# Tuning an antibody against a phage tail protein

The starting design was an antibody Fv set against a phage tail protein from Gammaproteobacteria, with its heavy chain making most of the contacts.

Target: MPATSQPSRDSILSDPDALSCTIYRAHETDPDGEELDMGDARVIITGQFEPPQEWDAKARADYFDGMPEEAFFTAVFASEAGSDSKGFFTVEADDYAAVTELDGSIAMFYVCERLDDGSYVMLREEDDEE

Starting design: VH: EVQLVQSGAEVKKPGASVKVSCKASGYRSNYYPIYWVRQAPGQGLEWIGEISPAFGITNFNEKFKSRATLTVDTSTSTAYLELSSLRSEDTAVYYCARGYWLSYWGQGTLVTVSS VL: DIQMTQSPSSLSASVGDRVTITCKASQNIDGLLAWFQQKPGKAPKGLIRSADTLESGVPSRFSGSGSGTDFTLTISSLQPEDFATYYCQQSYSTPFTFGQGTKVEIK

Co-folded model of the target and the binder:
Amino acid sequence: MPATSQPSRDSILSDPDALSCTIYRAHETDPDGEELDMGDARVIITGQFEPPQEWDAKARADYFDGMPEEAFFTAVFASEAGSDSKGFFTVEADDYAAVTELDGSIAMFYVCERLDDGSYVMLREEDDEE
Amino acid sequence: EVQLVQSGAEVKKPGASVKVSCKASGYRSNYYPIYWVRQAPGQGLEWIGEISPAFGITNFNEKFKSRATLTVDTSTSTAYLELSSLRSEDTAVYYCARGYWLSYWGQGTLVTVSS
Amino acid sequence: DIQMTQSPSSLSASVGDRVTITCKASQNIDGLLAWFQQKPGKAPKGLIRSADTLESGVPSRFSGSGSGTDFTLTISSLQPEDFATYYCQQSYSTPFTFGQGTKVEIK
Repeated sequence: MPATSQPSRDSILSDPDALSCTIYRAHETDPDGEELDMGDARVIITGQFEPPQEWDAKARADYFDGMPEEAFFTAVFASEAGSDSKGFFTVEADDYAAVTELDGSIAMFYVCERLDDGSYVMLREEDDEE
Repeated sequence: EVQLVQSGAEVKKPGASVKVSCKASGYRSNYYPIYWVRQAPGQGLEWIGEISPAFGITNFNEKFKSRATLTVDTSTSTAYLELSSLRSEDTAVYYCARGYWLSYWGQGTLVTVSS
Repeated sequence: DIQMTQSPSSLSASVGDRVTITCKASQNIDGLLAWFQQKPGKAPKGLIRSADTLESGVPSRFSGSGSGTDFTLTISSLQPEDFATYYCQQSYSTPFTFGQGTKVEIK
């Protein structure tokens, strides 16, 4: 196995802090079309995204694009399907994660990008209940 | 491809209200802020405000704050600007735009306020 | 509010000329400046974000530079389709104000 700064798939799947989630992917040709259910995964939300210190105001503005910085989180994922099975998938940018929190509620996250170290940056959707 | 399609032109009398719609297409349309900008005939661009529907954020130019209402219907990805107590000075083309850098613009909605 | 002052208000130039438009902010805006092009009867179109970064699909003859309070839009070789009004905008502090515009006319 290659050395990484992030946990392995097996480590994620066995981690007691990992949460269950389902990954959805946008329809390939119709952005308003029905999303594809990619399958189940485990996720560890490692914290709030911390932008690199060398980013100036312009880099931060480009990255956050008007969205609140505190809604950005880092995570690692592992598909529950085996790596050589038909159901295996890798989480990609623009995917959604429906994460089952410890209290049983569903939190929705939008996956912004995969970082070079194999972790992900994602946006937590805020409930809009009034 | 991101597209912003706005409602058609309006003619209003002073004191009335107008509600302009802006339907955003594209994946993730509910996460990006929608900005509102207007342009009076022969004049420059004036920033009105912004709404971020997924994050519950609105910000207004103070000039408009008492008369403007920004809302979004997330089920249709449609943003609305409502401007009340209209005056002749409110005659303008009203634009919606998306992204912090205003990279995508609607086609504009002419609102004419006259007696 | 942050005031954005453009110079010149208008100019005439020939196809092939190098055109320079300046934008001055009333305070430091940390490079949070964008440039827009607007043709008559059309919505504005984004040209430059972050003071110096071309928006997607914008020809490489357009460039932006500057920092602090002083910013410049340059068209290295003016083309007939560049006849338009150009606006700068700061996004450092709300309200996100625009410059008054610069009308470019081709002679």

Every structure and binding outcome here was predicted, and nothing was measured. Antibody residues carry H: or L: for the heavy or light chain, numbered sequentially along each. Target residues have no prefix.

CDR-H1 lay against the target's strands around Y96 and Y110. In CDR-H2, H:F55 covered a hydrophobic patch formed by M67, P68, A71 and L123. CDR-H3 and the light chain met the helix running from A57 to D62, where L:R49 paired with D62 and L:D52 with K58. Each candidate was compared with its parent, the best design up to that point.

## The heavy-chain aromatics and their light-chain neighbours

With H:G26→F/H:F55→V, predicted affinity decreased. Position 26 in CDR-H1 made no steady contact as either residue. Valine at 55 kept only P68 from the hydrophobic patch, while H:R28 and H:Y31 lost polar contacts. Poorer coverage of the patch is a plausible cause, though the substitutions were not separated.

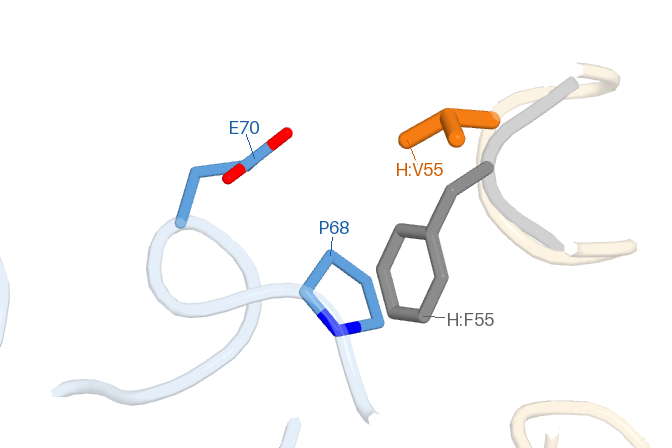
H:F55→V near target P68 and E70, with the old side chain gray, the new one orange and target residues blue. Here and below, any dashes link polar atoms that lie close in one sampled model; the text goes by what most predictions agree on, which may be fewer bonds.

H:Y32→V/L:S50→L made the modelled interface deteriorate sharply, leaving no reliable binding arrangement. In the parent, H:Y32 rested on D65 and M67, and L:S50 in CDR-L2 sat against K58 with a backbone hydrogen bond. Valine may have been too short, or leucine too bulky for its charged surroundings.

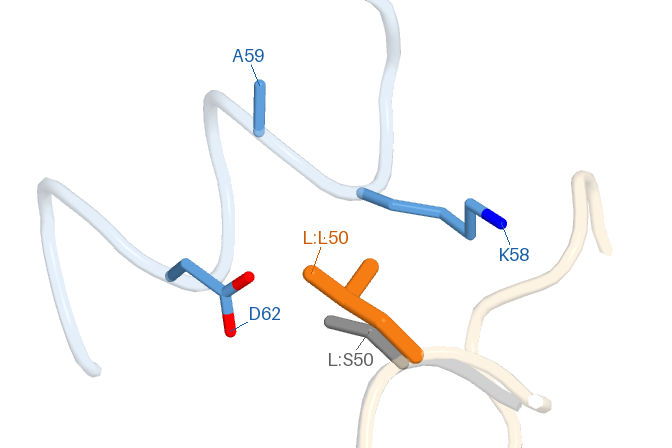
L:S50→L beside target K58, A59 and D62.

The pair H:Y27→V/H:G99→L was also expected to hurt badly, and the antibody could not be placed with confidence. H:Y27 had packed against A26 and Y96, while H:G99 in CDR-H3 only grazed D65. Either losing the ring or crowding the glycine site could be responsible.

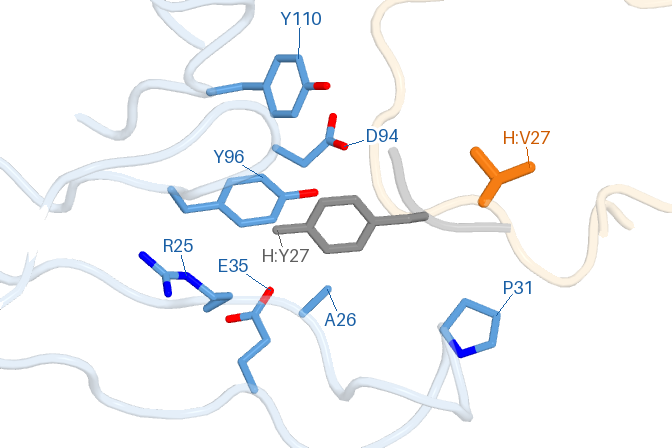
H:Y27→V among target A26, P31, E35 and Y96.

Predicted affinity held roughly level with H:Y27→H/L:D30→N. The histidine only brushed A26 and P31, and the asparagine in CDR-L1 traded packing on A57 for glancing contact with A57 and K58. H:R28 also lost its salt bridge to D94. None of these starting contacts seemed essential, and the parent was kept.

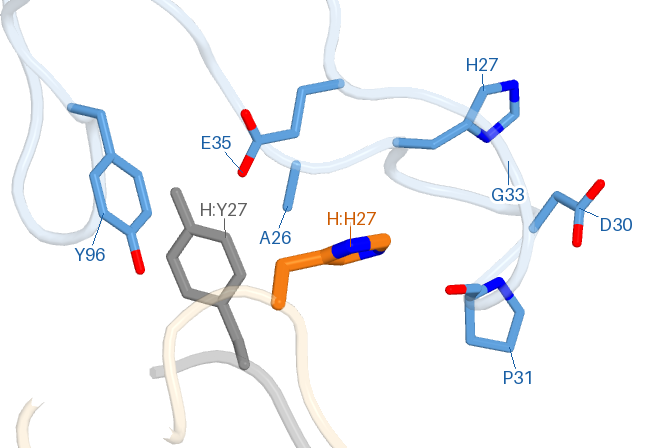
H:Y27→H near target A26, P31 and Y96.

For H:F55→L/L:S50→E, predicted affinity decreased steeply and no dependable pose emerged. Leucine removed the flat ring from the hydrophobic patch, and glutamate put a negative charge near D62. Both could plausibly do harm. L:S50 was never changed alone, so its share of the loss remained uncertain.

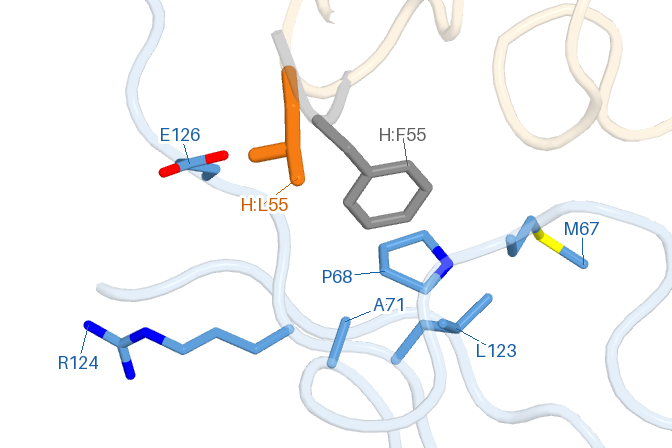
H:F55→L beside target M67, P68, A71 and L123.

## CDR-H3 and the edge of the sheet

H:Y100→H left the modelled interface about as good as before, and the parent stayed. Histidine lost the packing on G66 but kept A61, D65 and the backbone hydrogen bond to D65, so a smaller ring appeared sufficient here. The H:R28 salt bridge to D94 again disappeared at little apparent cost.

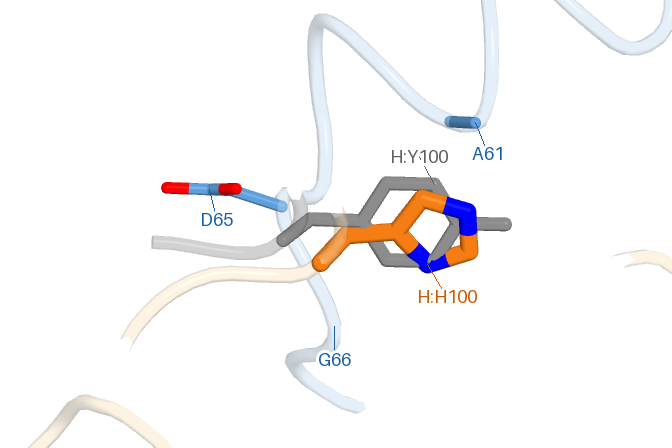
H:Y100→H with target A61, D65 and G66.

H:Y31→I increased predicted affinity. The tyrosine had touched Y96, Y110 and E125 and hydrogen-bonded to E125, whereas isoleucine packed only on Y110. Its neighbours rearranged, however: H:R28 left D94 and Y110 to pair with E35 and lie against Y96, and H:Y27 gained R25. The smaller side chain may have let CDR-H1 settle more favorably against the sheet. This candidate became the parent.

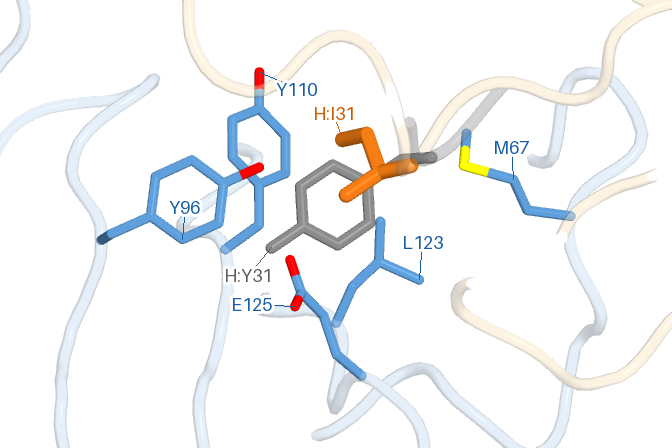
H:Y31→I beside target Y96, Y110 and E125.

## CDR-H2, CDR-H3 and the target surfaces they face

The modelled interface deteriorated with H:F55→G. Contact with M67, P68, A71 and L123 gave way to a faint touch on E126. H:A54 also lost its main-chain hydrogen bond to E126, and H:Y27 came away from R25 and E35. As a lone substitution, this suggested that the phenylalanine both covered the patch and steadied the surrounding loops.

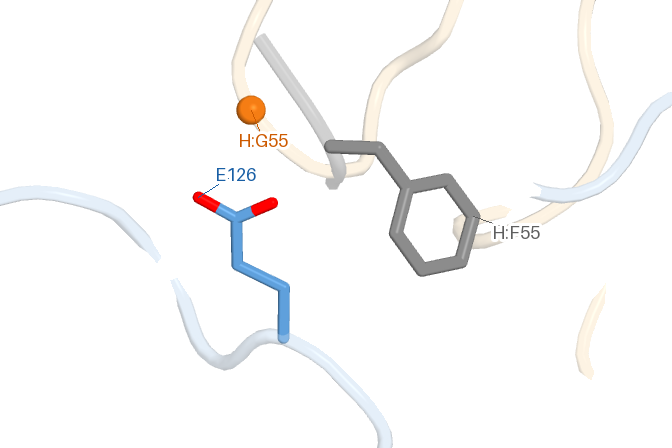
H:F55→G near target E126.

H:W101→G brought a large decrease in predicted affinity, with no credible pose remaining. The parent's tryptophan hydrogen-bonded to D62 on the helix. That bond alone hardly explains such a loss, so the bulky ring may also have supported the shape of CDR-H3, which glycine would loosen.

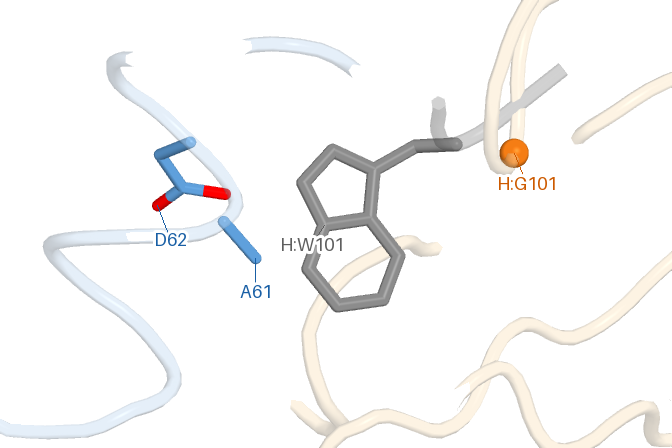
H:W101→G next to target A61 and D62.

H:S52→K was expected to help. Serine at this CDR-H2 position had made no steady contact, but lysine reached the backbone of G66 and formed a hydrogen bond. H:I31 also gained packing on L123. The long side chain probably bridged a gap that serine could not, and its positive charge may suit this acidic target. The substitution joined H:I31 in the new parent.

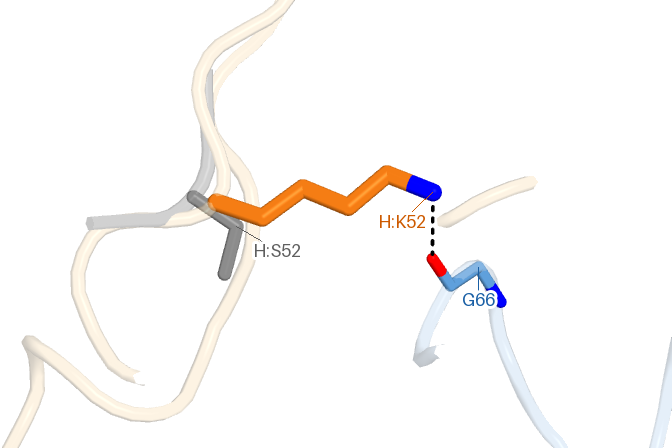
H:S52→K with target G66.

After H:A54→R/L:T53→R, the modelled interface deteriorated severely and had no trustworthy pose. H:A54 had sat against E125, main chain bonded to main chain with E126, while L:T53 in CDR-L2 had no steady contact. Arginine at 54 may have been too large for that close approach, although the light-chain substitution could also have contributed. Adding positive charge was not enough in itself.

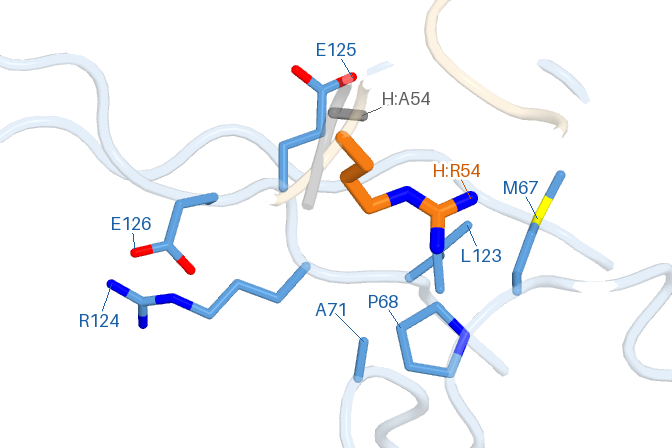
H:A54→R near target L123, R124, E125 and E126.

## The acidic tail and CDR-H1

Predicted affinity increased with H:Y32→H/H:G56→N. Glycine 56 in CDR-H2 had only skimmed E126, while asparagine hydrogen-bonded to the backbone of D127 in the target's acidic tail. At 32, packing on M67 faded to a light touch, and H:I57 lost P68. The new hydrogen bond is an appealing explanation, but neither substitution was tried alone. Both were carried forward.

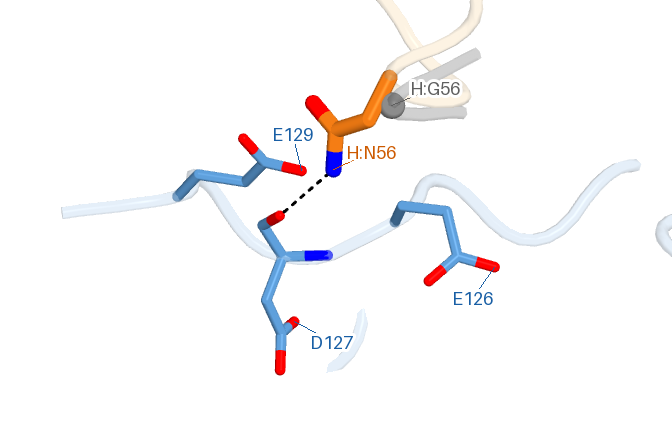
H:G56→N alongside target E126, D127 and E129.

H:R28→I/H:N56→Y was expected to hurt greatly, and its binding arrangement was unresolved. Arginine had formed a salt bridge with E35 and lain against Y96, with a backbone hydrogen bond there too. Isoleucine could not supply the charge, and tyrosine replaced the small amide at the D127 contact with a bulky ring. Either change might account for the loss.

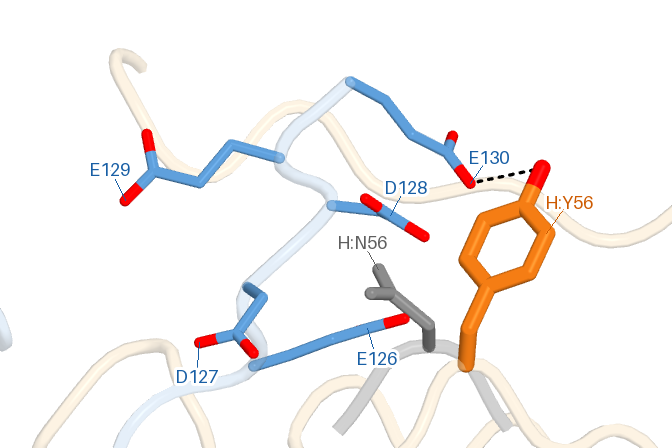
H:N56→Y beside target E126, D127, D128 and E129.

With H:P33→F, the modelled interface deteriorated drastically, and the antibody had no convincing placement. Proline had packed on M67 in the loop following the helix. A phenylalanine probably needed more room than this spot offered, and it also removed proline's restraint on the CDR-H1 backbone.

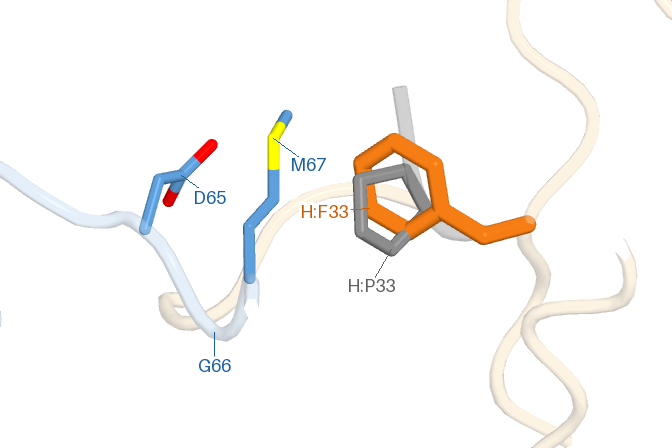
H:P33→F against target D65, G66 and M67.

## The resulting interface

The best design carried H:Y31→I/H:Y32→H/H:S52→K/H:G56→N, with the light chain unchanged. Its predicted affinity was far higher than that of the start, and its interface was modelled with confidence.

Final design: VH: EVQLVQSGAEVKKPGASVKVSCKASGYRSNIHPIYWVRQAPGQGLEWIGEIKPAFNITNFNEKFKSRATLTVDTSTSTAYLELSSLRSEDTAVYYCARGYWLSYWGQGTLVTVSS VL: DIQMTQSPSSLSASVGDRVTITCKASQNIDGLLAWFQQKPGKAPKGLIRSADTLESGVPSRFSGSGSGTDFTLTISSLQPEDFATYYCQQSYSTPFTFGQGTKVEIK

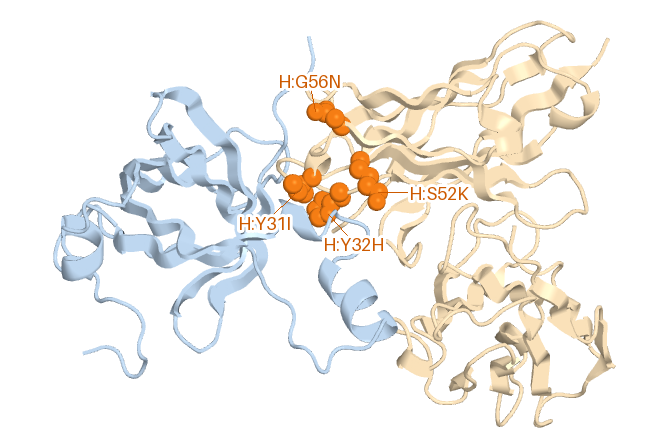
The whole final complex, with the target pale blue, the binder pale orange and side chains that differ from the start as orange spheres.

The predictions favor a broad aromatic side chain at H:55 over M67, P68, A71 and L123, tryptophan at H:101 by D62, and a compact proline at H:33. Around these anchors, they favor isoleucine at H:31 against Y110 and a lysine at H:52 that reaches the G66 backbone. Asparagine at H:56, bonding to the D127 backbone, was favored together with histidine at H:32. Histidine was tolerated at H:27 and H:100.

With less certainty, since these positions changed only in pairs or not at all, the models support keeping H:R28 opposite E35, small residues at H:54, H:99 and L:50, and the charge pairs of L:R49 with D62 and L:D52 with K58. The clearest things to avoid are stripping the rings from H:55 or H:101 and putting a large ring at H:33.